Side-chain swaps in a nanobody modelled against a HicA family toxin

The target was a HicA family toxin from Synergistota, the toxic member of a type II toxin-antitoxin system. The binder was a 119-residue nanobody, numbered here straight along its chain and not by an antibody scheme.

Target sequence: MSPTLPRLTGAEMIAFLKRCGFRRTRQRGSHVVMENDDGRVTVVPLHEGKTLGTGILKTILKSAGIAEDELRR

Starting nanobody: QVQLVESGGGLVQAGGTLKLSCAASGSDLDFYAMAWYRQAPGKQRELVASISDGGTTRYADSVKGRFTISKDNAENTLYLRMNSLKPEDTAVYYCKATYIEGIIVTDYWGQGTQVTVSS

Co-folded model of the target and the binder:
Amino acid sequence: MSPTLPRLTGAEMIAFLKRCGFRRTRQRGSHVVMENDDGRVTVVPLHEGKTLGTGILKTILKSAGIAEDELRR
Amino acid sequence: QVQLVESGGGLVQAGGTLKLSCAASGSDLDFYAMAWYRQAPGKQRELVASISDGGTTRYADSVKGRFTISKDNAENTLYLRMNSLKPEDTAVYYCKATYIEGIIVTDYWGQGTQVTVSS
């Protein structure tokens, strides 16, 4: 049985990514580009109050090189 | 999809200069963030320098002031000018192109070129 992923807004995901060493480098409309010191890039859609879909959340984590279970910390 | 081929590596004495090239085909580099990475034997691959699709450059602290990344869109080629080379710069150097489409981030890698700096 796989654990379920938390429901996060874009703002909450950005805060999580900052704790993982990512910084905002650019914003293109509703899309926030985040980069870390290893040169990894991930993009977070930011819509006020809206939670990220599971597929989008997985894509953000994969691009960031972050395992899904890190969200539970 | 872009293909990347690095060249310009070789053997050089400490204090010397090399210029690496990363020739791109299949797409214009204008649309990519570009970077140079290196990997020394027994070490993890590390970022050396990057240039965003908007032209902002960044450098690892270990190479600041010695290395210069640049992109020539007319030649569809990324460069790394390496001055004041040190033995610790010895590594395989890799070119990376990053394409962003919506939330999808895709990385393309070259096969690498060896740089060896003798003392």

The site was a face of the toxin formed by strands bearing the basic R23, R26 and R28 and the nonpolar V33, V41 and V43, with an acidic loop at D37 and D38 and a helical edge at I56, T59 and S63. The nanobody's CDR3 lay across the nonpolar part, its CDR2 faced the arginines, and its framework met the loop.

All structures and outcomes here came from structure prediction, and binding was never measured. Each design carried a pair of swaps in the nanobody and was compared with the reference, the best design up to that point.

With I104->M + V105->T in CDR3, computed binding went down. Position 104 only grazed the target's T59 with either side chain. V105 had rested against the target's V41 and S63, and threonine kept the V41 contact while hydrogen bonding to S63. The new bond may not have repaid the cost of burying a hydroxyl, although the methionine could also have been responsible.

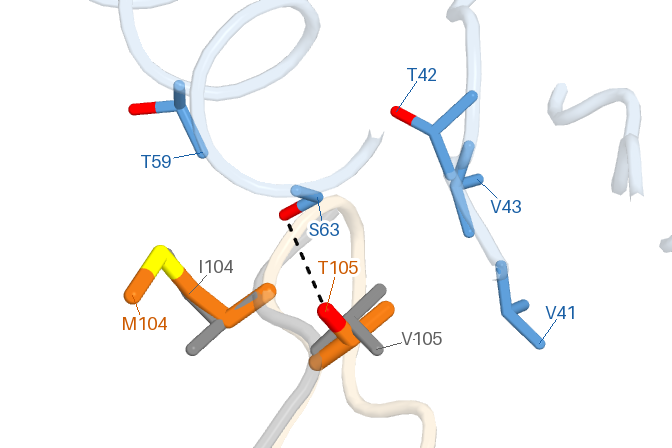
V105->T and I104->M near the target's V41, T59 and S63, with old side chains in gray, new ones in orange and target residues in blue. These views use one predicted model apiece and draw its polar contacts as dashes; the text counts only contacts that most of the models share.

L29->I + Y99->E left the modelled interface about as good as before. Neither position 29 in CDR1 nor position 99 in CDR3 touched the target consistently, before or after, which probably explained why even a new charge was tolerated. The starting design remained the reference.

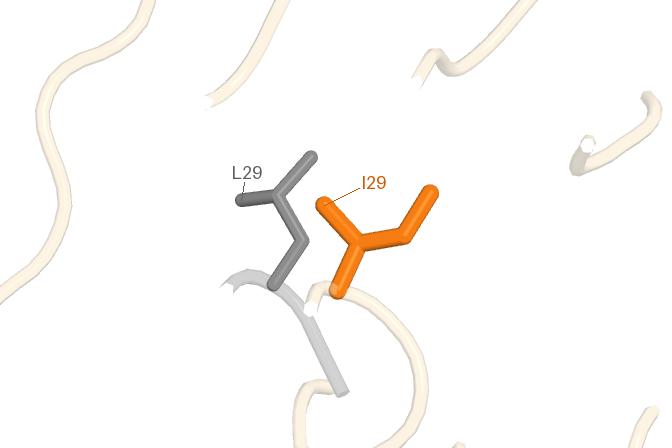
L29->I, with no target residue near enough to be drawn.

G102->V + I103->T sent computed binding down sharply, and the model could no longer place the nanobody reliably. In the reference, I103 filled a largely nonpolar patch formed by the target's V43, P45, I56 and T59, while G102 brushed its H31 and V43. Threonine offered less nonpolar surface, and valine would have restricted a backbone that glycine left flexible. Either might have unsettled CDR3.

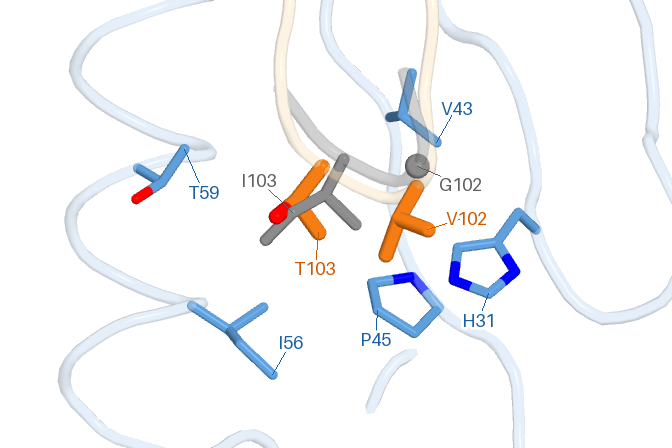
I103->T and G102->V beside the target's H31, V43, P45, I56 and T59.

The modelled interface also deteriorated greatly with K96->R + G102->D. Arginine preserved the lysine's hydrogen bond to the backbone of the target's G39 and pressed against that residue, while D102 gained a hydrogen bond to the target's H31. These contacts did not explain the loss, though glycine had again been replaced.

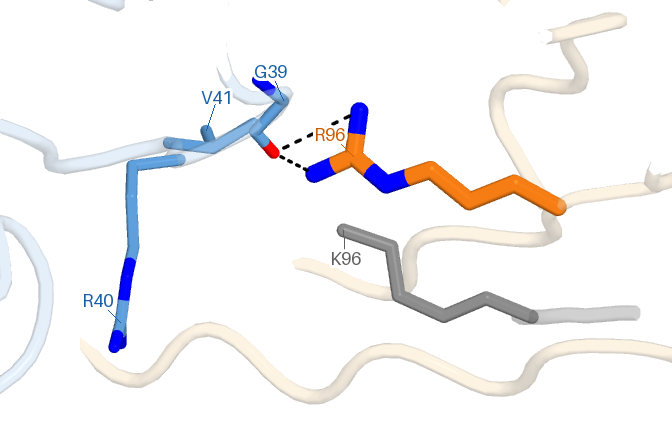
K96->R next to the target's G39, R40 and V41.

With A33->L + G54->E, computed binding went up. Neither original residue had a persistent contact. L33 in CDR1 now reached the target's V41, and E54 in CDR2 came lightly against its R26. Extending a nonpolar side chain toward a valine and placing an acid near an arginine both made chemical sense, but their contributions could not be separated. This design became the reference.

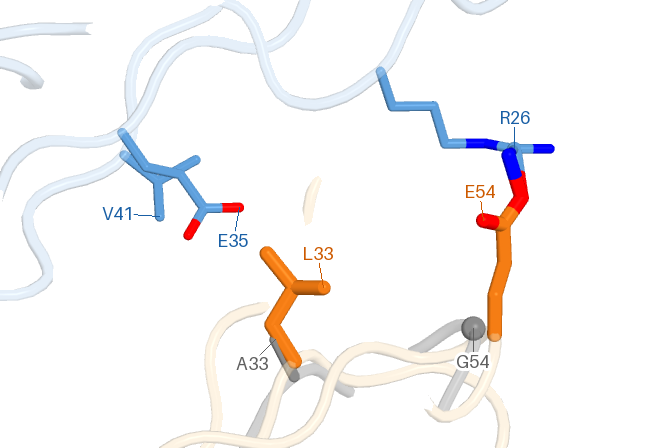
A33->L and G54->E with the target's R26, E35 and V41.

I103->F + V105->I brought a steep fall in computed binding and left the placement of the nanobody uncertain. The original residues fitted against the target's V43, P45, I56 and T59 and its V41 and S63, respectively. Both replacements were nonpolar but larger, suggesting that shape mattered here as well as hydrophobicity.

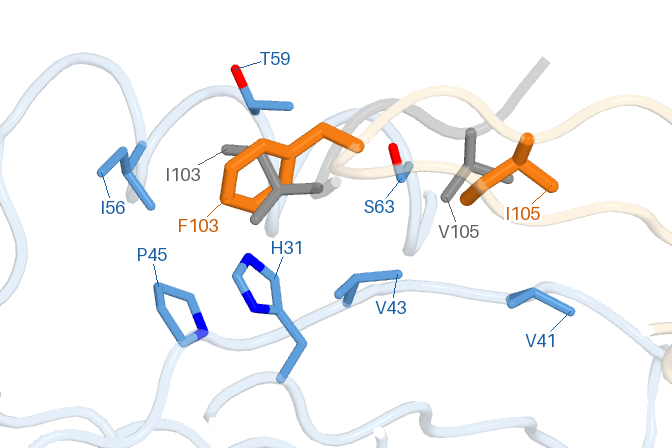
I103->F and V105->I among the target's V41, V43, P45, I56, T59 and S63.

After I100->V + G102->L, the modelled interface deteriorated markedly. I100 had sat firmly on the target's V33 and V41, whereas the shorter valine only skimmed R28, V41 and V43. Leucine added nothing to the glycine's light contact with the target's H31 and V43. The nanobody's R58 gained a salt bridge to the target's D37, but looser packing or a stiffer loop presumably outweighed it.

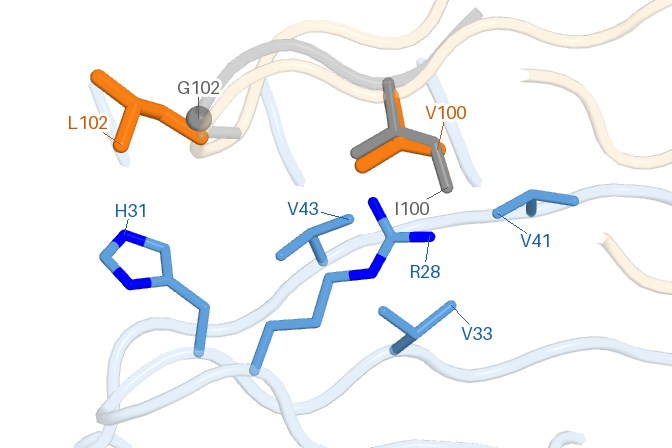
I100->V and G102->L near the target's R28, H31, V33, V41 and V43.

D53->W + R58->L in CDR2 drove computed binding far down. D53, which in this reference only brushed the target's R28, gave way to a ring lying against R26 and R28. Leucine met the target's T25 and removed an unfavorable approach to R23, but gave up the arginine's salt bridge to E35. The nanobody's I100 also lost its hold on the target's V41. Nonpolar bulk seemed a poor substitute for charge on this side of the site.

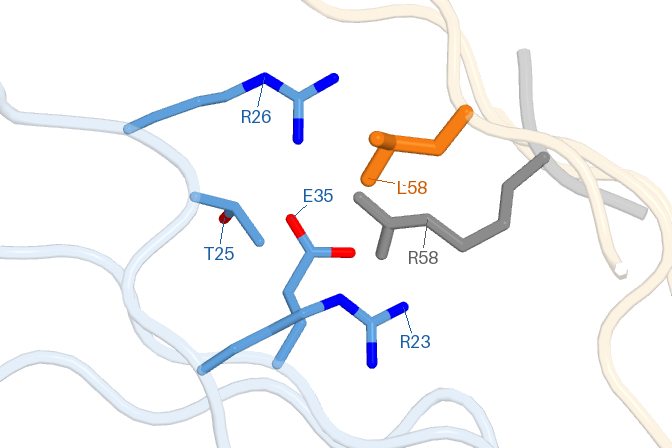
R58->L beside the target's R23, T25, R26 and E35.

For R58->H + I104->Q, computed binding went down. Histidine replaced the like-charge approach to the target's R23 with a hydrogen bond and close packing, but the salt bridge to E35 was gone. Position 104 still only grazed the target's T59. The bridge may have been worth more than the relief from repulsion, though an effect of the glutamine could not be excluded.

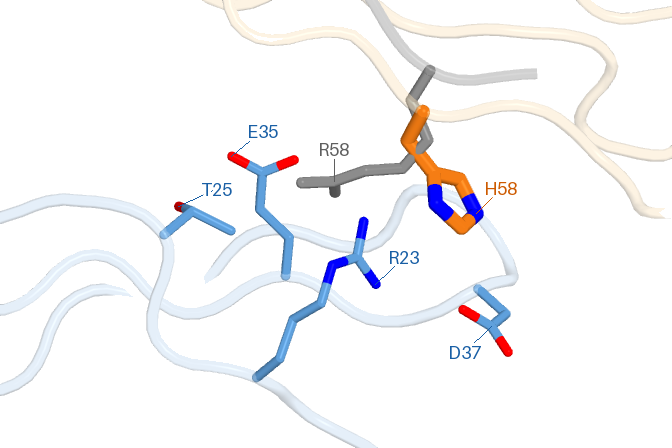
R58->H with the target's R23, T25, E35 and D37.

The modelled interface improved with D28->T + S52->D. Position 28 in CDR1 stayed clear of the target, while position 52 in CDR2, previously without a lasting contact, formed a salt bridge to the target's R26. The nanobody's unchanged Y32 also settled against the target's R26 and V33 and hydrogen bonded to T25, although the framework's Y37 lost a hydrogen bond to the backbone of the target's G39. The gain may have owed as much to this reseating as to the new charge. Both swaps were carried into the new reference.

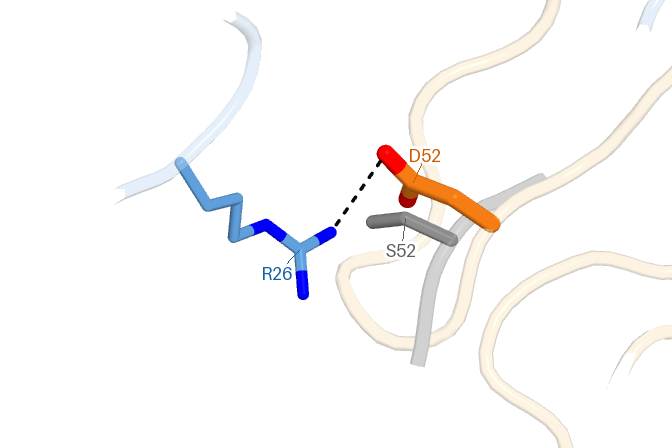
S52->D and the target's R26.

L33->W + I103->F lowered computed binding greatly. Tryptophan leaned on the target's G39 and V41, which leucine had touched only lightly in this reference. Phenylalanine kept the target's P45, I56 and T59 and exchanged H31 for V43. Both rings thus found contacts, but the nanobody's I100 came away from the target's V41, suggesting that the added bulk displaced existing packing.

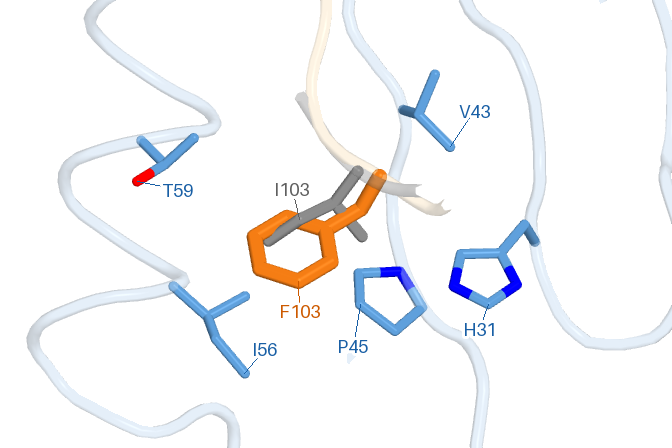
I103->F among the target's H31, V43, P45, I56 and T59.

Computed binding held roughly steady with D52->N + E101->D, and the reference was kept. Asparagine reduced the salt bridge with the target's R26 to a glancing contact, position 101 remained away from the target, and the nanobody's R58 moved against the target's R23. The charge at position 52 therefore appeared dispensable, perhaps because D53 and E54 were also nearby.

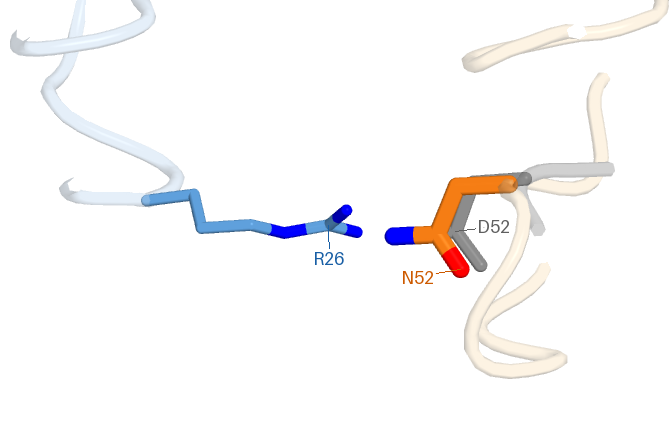
D52->N beside the target's R26.

With L33->E + I103->F, the modelled interface deteriorated severely, and no dependable binding arrangement emerged. L33 had lain near the target's E35, G39 and V41, so glutamate would have brought a charge close to both an acid and a nonpolar surface. Phenylalanine again replaced the isoleucine that fitted the target's H31, P45, I56 and T59, and either swap could have been the cause.

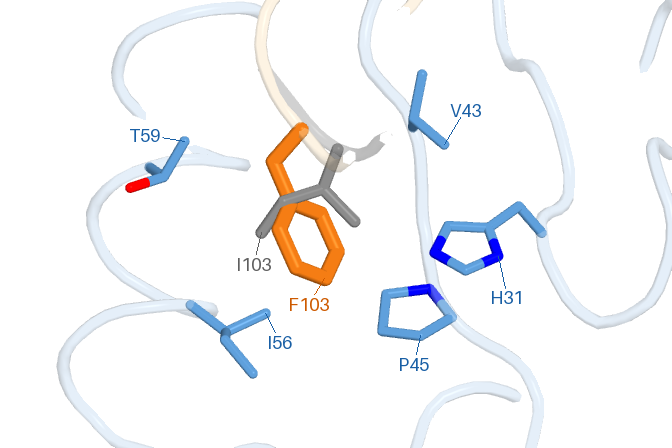
I103->F with the target's H31, V43, P45, I56 and T59.

L33->A + E54->G, which restored the starting residues, made computed binding go down substantially. Alanine lost the leucine's light contacts with the target's E35, G39 and V41. Glycine lost the packing and salt bridge that E54 by now made with the target's R26. The nanobody's Y32 also left the target's T25, R26 and V33, so the pair appeared to support its neighbor as well as making contacts of its own.

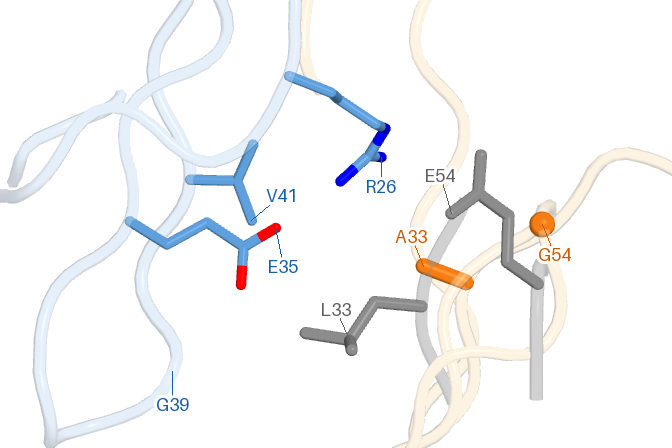
L33->A and E54->G near the target's R26, E35, G39 and V41.

A large drop in computed binding followed R58->Q + V105->K, and the model failed to settle on a position for the nanobody. Glutamine could not reproduce the salt bridge that R58 made in this reference with the target's D37. Lysine put a long, charged side chain where valine had nestled against the target's V41, T42 and S63, a plausible source of disruption.

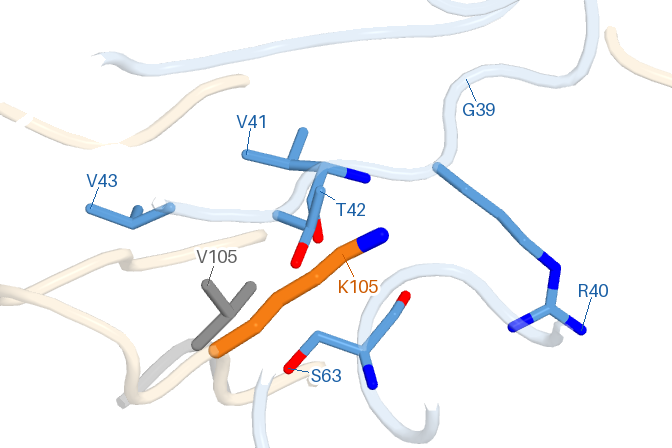
V105->K, overlaid on the earlier design's pose, near the target's R40, V41, T42, V43 and S63.

Y32->N + D53->L caused the modelled interface to deteriorate. Y32 had hydrogen bonded to the target's T25 and E35 and lain against R26, V33, E35 and V41, whereas asparagine merely brushed R28. D53 had formed salt bridges with the target's R26 and R28, whereas leucine just reached R26. The nanobody's D52 also lost its bridge, and its V105 left the target's T42. The loss of ring packing and of charge pairing probably both contributed.

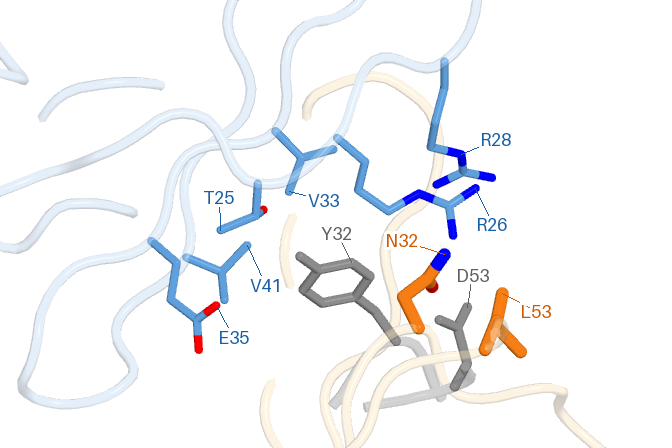
Y32->N and D53->L with the target's T25, R26, R28, V33, E35 and V41.

The best design overall carried D28->T + A33->L + S52->D + G54->E. Its computed binding was far above that of the start, and its interface was predicted with confidence.

Final nanobody: QVQLVESGGGLVQAGGTLKLSCAASGSTLDFYLMAWYRQAPGKQRELVASIDDEGTTRYADSVKGRFTISKDNAENTLYLRMNSLKPEDTAVYYCKATYIEGIIVTDYWGQGTQVTVSS

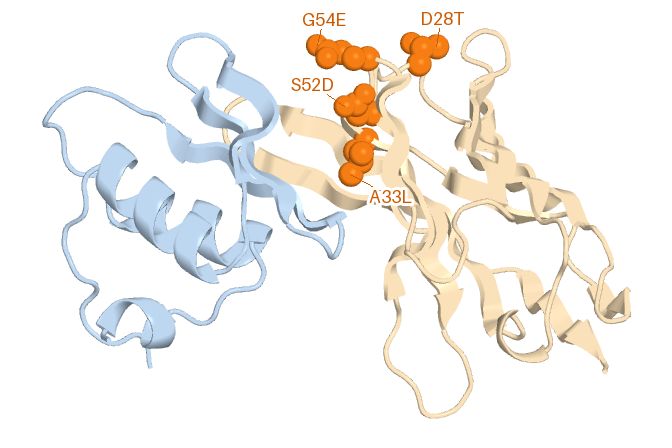
The final complex, with the target in pale blue, the nanobody in pale orange and the side chains that differ from the start as orange spheres.

Because the swaps came in pairs, preferences at single positions remained inferences. The predictions favored aliphatic side chains of closely matched size over the target's nonpolar face: I100 on its V33, V41 and V43, I103 between its H31, P45, I56 and T59, V105 on its V41, T42 and S63, and L33 near its V41. They favored the nanobody's Y32 spanning polar and nonpolar neighbors, and acids at 53 and 54 facing the target's R26 and R28, with either aspartate or asparagine at 52. At the target's loop, the favored design kept R58 paired with D37, K96 bonded to the backbone of G39, and the framework's Y37 and L47 against D38.

The predictions disfavored designs that replaced the nanobody's G102 or R58, put large rings at 33, 53 or 103, shortened I100, or introduced polar or charged side chains at 33, 103 or 105. Throughout, they favored preserving the fit of the whole interface over adding an isolated contact.